# Reshaping a minibinder against a glyoxalase

Our target was a glyoxalase from Alphaproteobacteria.

Target sequence: MQFDHIGVVVKTLRRGRDLLGPPLRIRAWTREWEDPVNKVHVQFGHDASGVCYELIAPLGEESPVALALKQKSRILNHVAYLVEDLAAERERLRDAHCLPIAEPNPAVAYGGRPIQFFMSPLSLIIELIEAPGHKHQILPEG

Starting minibinder: MTLEEAVEKLRKGNLSLEETVEAVKENKEELNISDEELAEFLKLAERARGQGSLATMFVRAFFARLYFSAKDKLEEKKR

Predicted starting complex, target first:
């Protein structure tokens, strides 16, 4: 497994950049991604230590993120890891008592590769991403 | 259905929104949730109803958290 990002639910990507960027010194971001399958907008940035953060905003009222924001809940904030074999790692998470909360779905930010979310026993959500070697493309400030 | 049956269906990806709601209602005591917590969960489920499988993810996350919280409290009592 390789660490990929910390996911942070936000009302909009613009607001996420404005509120998370300064305290973490994130000065440049990837393109904005629109993901109609997962009903989210996403965007990534790195802090000075190279830690990647994912901003996740709702795409429409049917988004799980929209429901979380209406409930003022941060339960969908998560950590994410790149894996070579999603099925194998899913079984390992099952043996560690994690529960899947969604089916595997393609994610546009990872070239359509599958992602899957799990609830861990400490209520930290873990995302597995079957996109080994994926690198986020940070854009120059425009 | 029992709490264990519901968790096993969730583990296999076979727990529907309505089954999740039923599991929480039928196992309120084992989940150790208040009437207010149950009401909030039912309100969430109502908002998710008819909005597809992705809206169900948020409901499943809440159910999983309720389950783990209840399990954690039982482990504390055994000490």
């Amino acid at each position: 497994m390789q660490f990929d990002h910390i996911g942070v639910v936000v009302k909009t990507l613009r607001r996420g950049r404005d509120l998370l960027g300064p305290p973490l010194r994130i000065r440049a971001w990837t393109r904005e991604w629109e993901d109609p399958v997962n009903k989210v907008h996403v965007q990534f940035g790195h802090d000075a230590s190279g830690v990647c953060y994912e901003l996740i905003a709702p795409l429409g009222e049917e988004s799980p993120v929209a429901l979380a924001l209406k409930q003022k809940s941060r339960i969908l904030n998560h950590v994410a890891y790149l894996v070579e074999d999603l099925a194998a790692e899913r079984e390992r998470l099952r043996d560690a008592h994690c529960l899947p909360i969604a089916e595997p779905n393609p994610a546009v930010a990872y070239g359509g590769r599958p992602i899957q979310f799990f609830m861990s026993p400490l209520s930290l959500i873990i995302e597995l991403i079957e996109a080994p070697g994926h690198k986020h493309q940070i854009l120059p400030e425009g | 259905m029992t709490l264990e049956e519901a968790v096993e269906k969730l583990r296999k990806g076979n727990l529907s929104l309505e089954e999740t709601v039923e599991a929480v209602k039928e196992n309120k005591e084992e989940l150790n949730i208040s009437d207010e917590e149950l009401a909030e969960f039912l309100k969430l489920a109502e908002r998710a109803r008819g909005q597809g499988s992705l809206a169900t993810m948020f409901v499943r996350a809440f159910f999983a958290r309720l389950y783990f919280s209840a399990k954690d409290k039982l482990e504390e009592k055994k000490r």

Every structure, and every verdict on whether binding rose, fell or held, came from computation rather than measurement.

## R60N/K77E

We began in the binder's fourth helix, where Arg60 lay against target Ile101 and Lys77 had no lasting contact. The mutant was predicted to improve binding and became the running best. Asn60 kept the Ile101 contact and added a hydrogen bond to its backbone. A short amide suits an exposed backbone group, making this the likelier explanation, though Glu77, which stayed clear of the target, may have contributed.

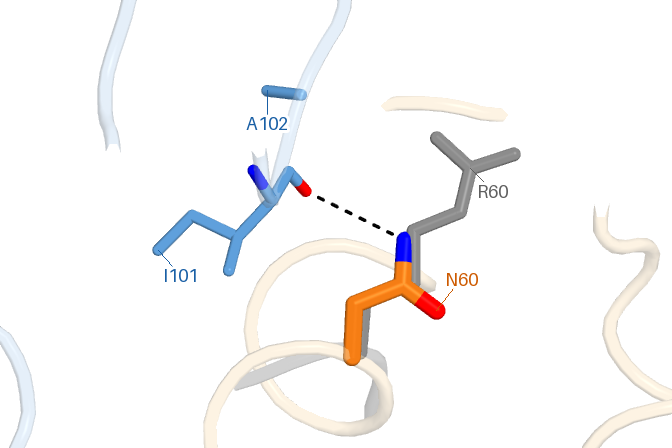
R60N beside target Ile101 and Ala102, with the old side chain gray, the new one orange and target residues blue. Here and below, any dashes link polar atoms that lie close in one sampled model; some don't hold up in repeat predictions, and the text doesn't count them.

## R11Y/Q51S

Binder Arg11 touched target Arg94 and Leu99, with a backbone hydrogen bond to the former, while Gln51 only grazed Lys39 and Glu62. Predicted binding was essentially unchanged, so the running best stayed. Tyr11 hydrogen-bonded to target Glu91 and touched Arg94 and Pro100, Ser51 met Glu62, and binder Glu8 gained a salt bridge to Arg94. Apparently one set of contacts had been traded for a comparable one.

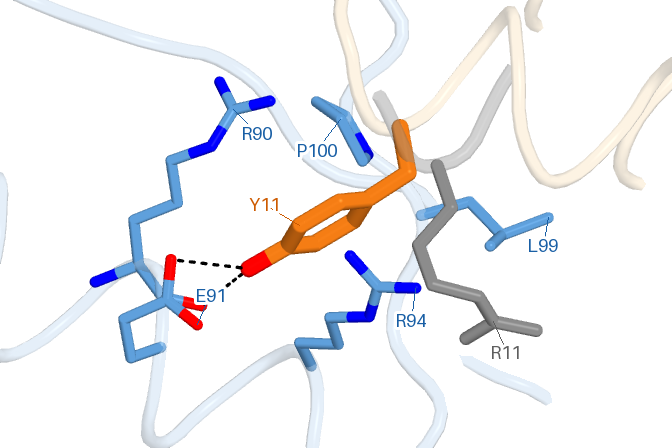
R11Y with target Arg90, Glu91, Arg94, Leu99 and Pro100.

## F58L/F68I

Binder Phe58 spread across target Leu67, Ala68, Gln71, Ser73, Ile75 and Leu76, and Phe68 covered Leu99, Met119, Ser120 and Pro121. This mutant came out behind in the prediction. Leu58 reached Pro64, Ala68 and Leu76, while Ile68 held only Met119 and Pro121. Binder Tyr67 also lost Leu99. Thinner cover over that hydrophobic residue may have mattered, but either substitution could have been responsible.

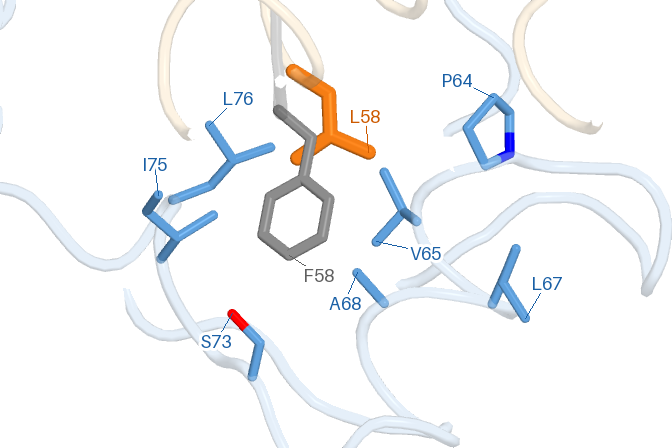
F58L among target residues including Pro64, Leu67, Ala68 and Leu76.

## F58R/A64G

Here binder Phe58, on that same largely nonpolar patch, changed along with Ala64, which touched target Met119. The pair was expected to reduce affinity sharply. No reliable complex emerged, leaving no contacts to inspect. Arginine would bring charge to a greasy surface, and glycine would remove a methyl group and loosen the helix, so both were plausible causes.

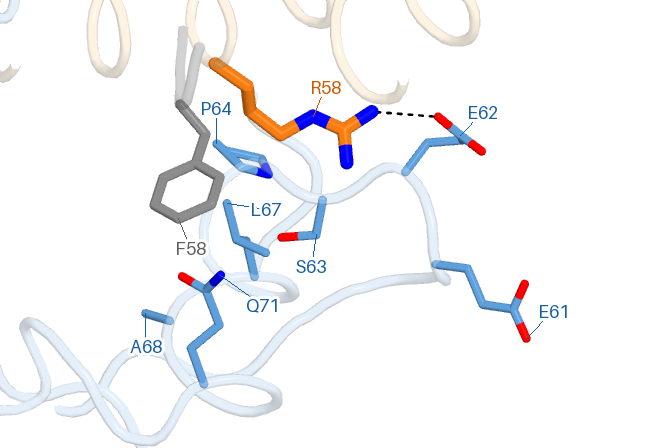
F58R near target Pro64, Leu67, Ala68 and Gln71.

## R47Q/A64E

Binder Arg47, in the third helix, brushed target Leu67, Lys70 and Gln71, while Ala64 sat against Met119. The mutant was far inferior by the score, and its placement on the target was uncertain. Since Arg47 had been so lightly engaged, suspicion fell on Glu64, whose carboxylate would be poorly solvated beside methionine.

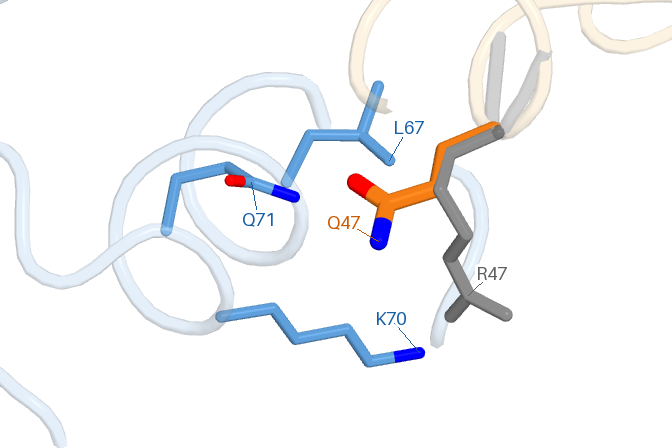
R47Q laid onto the earlier design's pose, with target Leu67, Lys70 and Gln71.

## N60R/A64I

This mutant replaced binder Asn60, hydrogen-bonded to the target's Ile101 backbone, and Ala64, next to Met119. It was predicted to impair binding. Arg60 still touched Ile101 but lacked the hydrogen bond. Ile64 reached Leu99, Ile101 and Met119, so wider contact did not guarantee a better design. The lost bond, or a branched side chain fitting awkwardly in the helix, could explain the result.

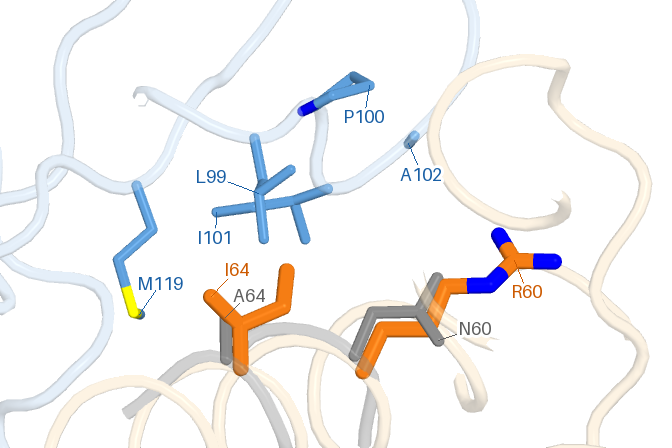
A64I and N60R with target Leu99, Pro100, Ile101, Ala102 and Met119.

## F58L/K71L

We returned to binder Phe58, with its broad footprint between target Leu67 and Leu76, now paired with binder Lys71, which had no steady partner. The mutant came out ahead in the prediction and became the running best.

Leu58 retained Leu67, Ala68 and Leu76, and Leu71 stayed off the target. Meanwhile the third helix engaged target Gln71, through a backbone hydrogen bond involving Glu40, a hydrogen bond from Arg47 and contact from Leu44. Perhaps the smaller leucine made room for this, although Leu71's share was unknown. In hindsight, Ile68 looked the likelier liability in F58L/F68I.

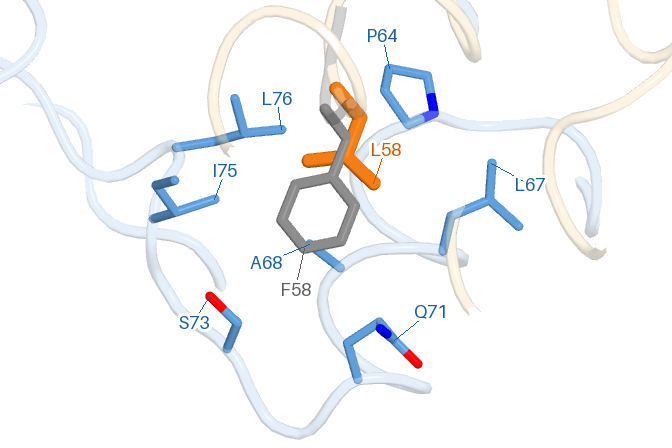
F58L with target residues including Leu67, Ala68, Gln71 and Leu76.

## K28R/F62E

Binder Lys28, in the second helix, had no regular target contact, whereas Phe62 rested on target Ile75. The mutant proved inferior by the score. Arg28 remained uninvolved and Glu62 still touched Ile75, but binder Arg65 lost Ser123. A carboxylate is a poor companion for isoleucine, which probably mattered more than the conservative change at position 28.

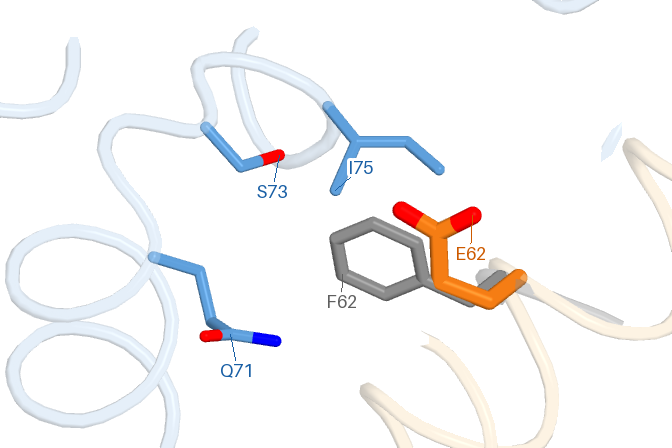
F62E beside target Gln71, Ser73 and Ile75.

## A61R/F62E

Two binder neighbours changed together: Ala61, against target Ile101, and Phe62, against Ile75. Affinity was expected to fall steeply, and the binder could not be placed with confidence. Glu62 had still allowed a complex in the previous mutant, so the extra damage pointed toward Arg61, a long, charged residue where a methyl group had fitted.

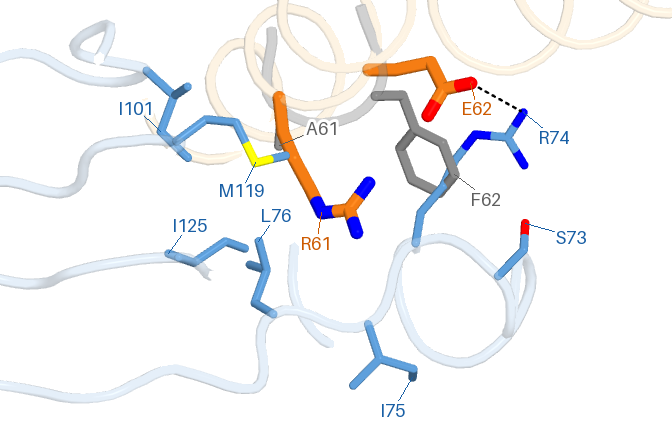
A61R and F62E with target residues including Ile75, Leu76, Ile101 and Met119.

## M57L/Y67R

Binder Met57 contacted target Pro64, Ile101 and Ala102, and Tyr67 leaned on Leu99. These substitutions were predicted to impair binding severely, and no dependable arrangement was found. Leucine may have lacked methionine's reach and flexibility, or arginine may have covered Leu99 poorly; the two effects could not be separated.

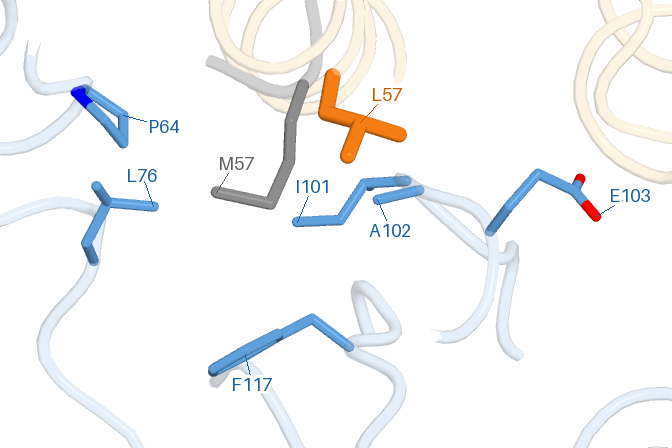
M57L laid onto the earlier design's pose, near target Pro64, Ile101, Ala102 and Phe117.

## L10M/Y67G

Binder Leu10, in the first helix, and Tyr67, in the fourth, both touched target Leu99. The prediction put this mutant behind the running best. Met10 preserved its contact, Gly67 made none, and the third helix lost its links to target Gln71. Removing a ring and placing glycine in a helix seemed the more probable cause.

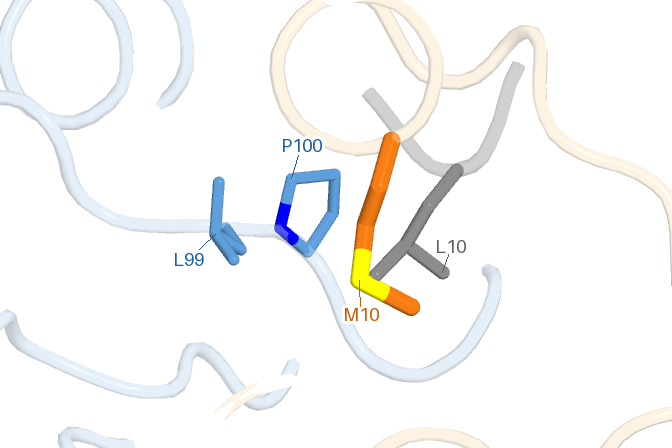
L10M beside target Leu99 and Pro100.

## L58F/N60R

Next, two starting residues were restored, replacing binder Leu58, on target Leu67, Ala68 and Leu76, and Asn60, bonded to the Ile101 backbone. The mutant was markedly inferior by the score. Phe58 recovered its wide footprint, but the hydrogen bonds to Ile101 and Gln71 disappeared. This suggested that the earlier gains owed much to these positions jointly, since Leu71 and Glu77 were still present.

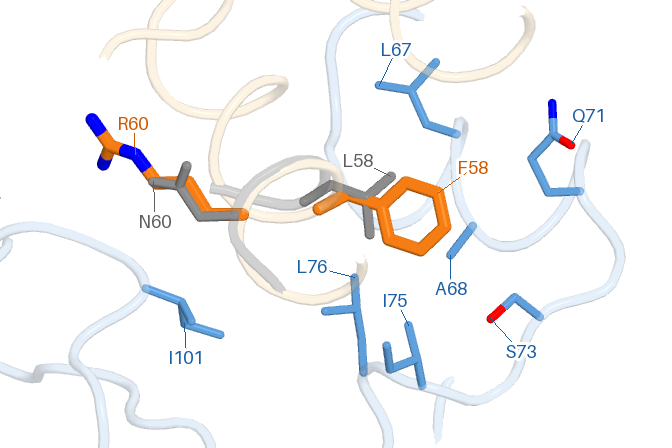
L58F and N60R with target residues including Leu67, Gln71, Leu76 and Ile101.

## K43E/N60Y

Binder Lys43, in the third helix, had no stable partner, while Asn60 made its hydrogen bond to target Ile101. A large reduction in affinity was expected for this pair. Tyr60 touched Ile101 without that bond. Glu43 met target Leu67, and binder Leu44 and Arg47 lost their links to Gln71. As with arginine, a larger residue at position 60 seemed unable to replace the amide, though Glu43 may also have disturbed the fit.

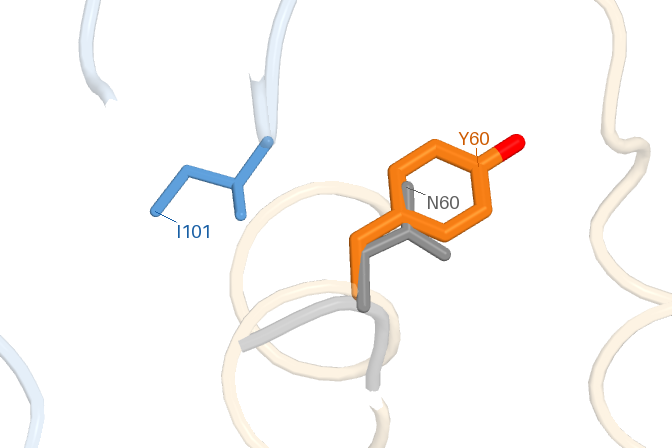
N60Y beside target Ile101.

## E22D/S53P

Neither binder Glu22, in the second helix, nor Ser53, at the start of the fourth, had a persistent target contact. The mutant was expected to enhance affinity and took over as the running best. Neither new residue engaged the target, so contacts did not explain the gain. Proline can suit a helix's first turn and might have steadied the binding helix, but that remained conjecture.

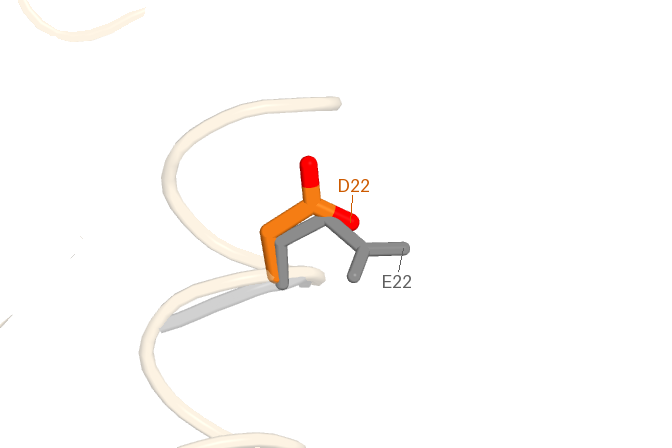
E22D, with no target residue close enough to be drawn.

## L10I/F68W

Binder Leu10 touched target Leu99, which Phe68 covered along with Met119, Ser120 and Pro121. This mutant came out far behind in the prediction. Ile10 kept Leu99, but Trp68 touched only His97 and Pro121, and binder Tyr67 and Ala61 lost Leu99 and Ile101, respectively. The larger ring apparently could not settle where phenylalanine had.

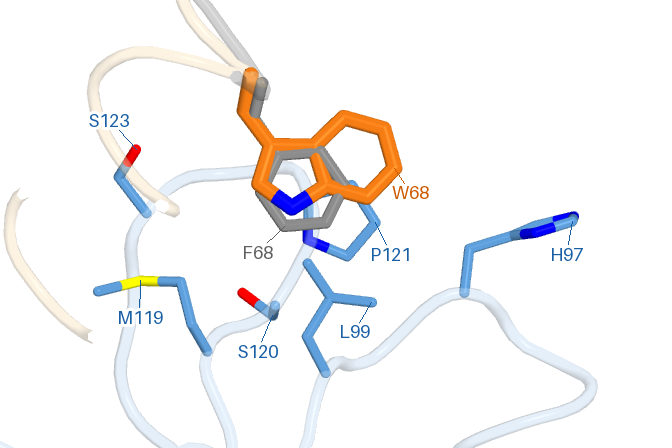
F68W with target residues including His97, Leu99, Met119 and Pro121.

## M57F/F68L

Binder Met57 lay against target Pro64, Ile101 and Ala102, and Phe68 occupied its site between Leu99 and Pro121. Binding was predicted to be strongly impaired. Yet Phe57 added Leu76 and Phe117, and Leu68 kept all of phenylalanine's partners, so the contacts explained little. A rigid ring may have crowded position 57, or leucine filled position 68 less snugly. Binder Arg11 also approached the like-charged target Arg94.

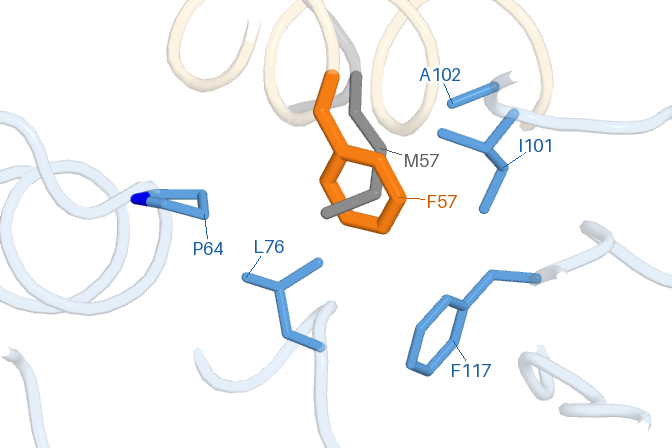
M57F with target Pro64, Leu76, Ile101, Ala102 and Phe117.

## Q51I/F68M

Binder Gln51, in a loop, skimmed target Lys39 and Glu62, while Phe68 again covered Leu99, Met119, Ser120 and Pro121. By the score, the mutant was inferior. Ile51 met Glu62 and Leu67, and Met68 kept the old partners and added Cys98. However, binder Leu54 lost Asn38, Met57 lost Pro64 and Phe62 lost Gln71. A flexible chain may have replaced the flat ring imperfectly, though Ile51 could have shared the blame.

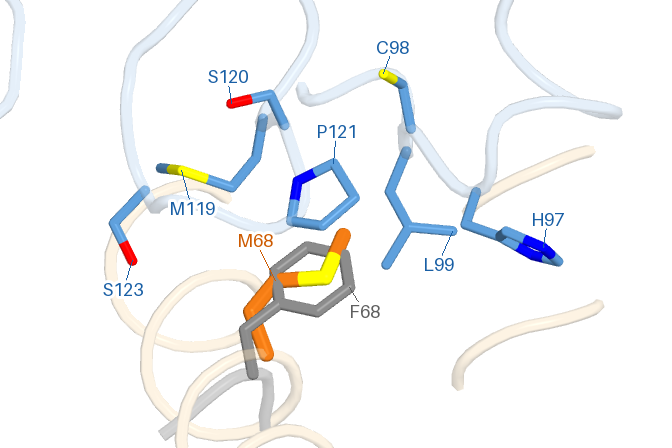
F68M with target residues including Cys98, Leu99, Met119 and Pro121.

## What the target wanted

The best design overall carried E22D/S53P/F58L/R60N/K71L/K77E. It was predicted to bind far better than the start, with a confidently modelled interface.

Final sequence: MTLEEAVEKLRKGNLSLEETVDAVKENKEELNISDEELAEFLKLAERARGQGPLATMLVNAFFARLYFSALDKLEEEKR

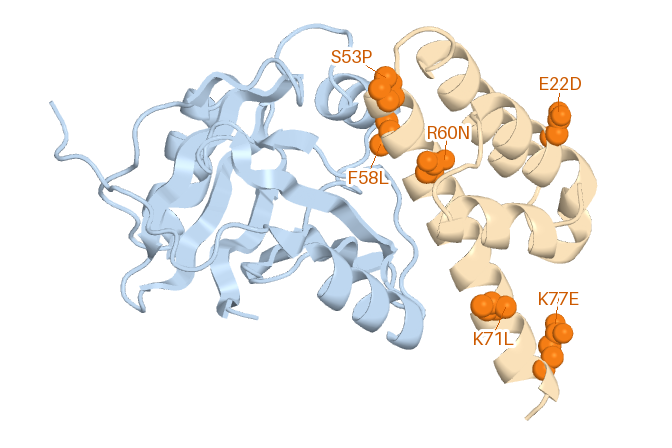
The final complex, with the target pale blue, the binder pale orange and side chains that differ from the start as orange spheres.

The binder's fourth helix carried most of the interface. There the predictions favored leucine at 58, against target Leu67, Ala68 and Leu76, and asparagine at 60, bonded to the Ile101 backbone. They favored keeping flexible Met57, small alanines at 61 and 64, and aromatic rings at 62, 67 and 68, over target Ile75, Leu99 and the Met119–Pro121 stretch. Binder Val7, Leu10 and Arg11 helped cover Leu99, while Glu40, Leu44 and Arg47 held target Gln71.

The predictions disfavored charge at binder positions 58, 61, 62, 64 and 67, glycine within that helix, long or bulky residues at 60, and every replacement tried for Phe68. Because substitutions always came in pairs, these preferences were inferences. Across them, a snug fit and well-placed hydrogen bonds appeared to matter more than simply touching more of the target.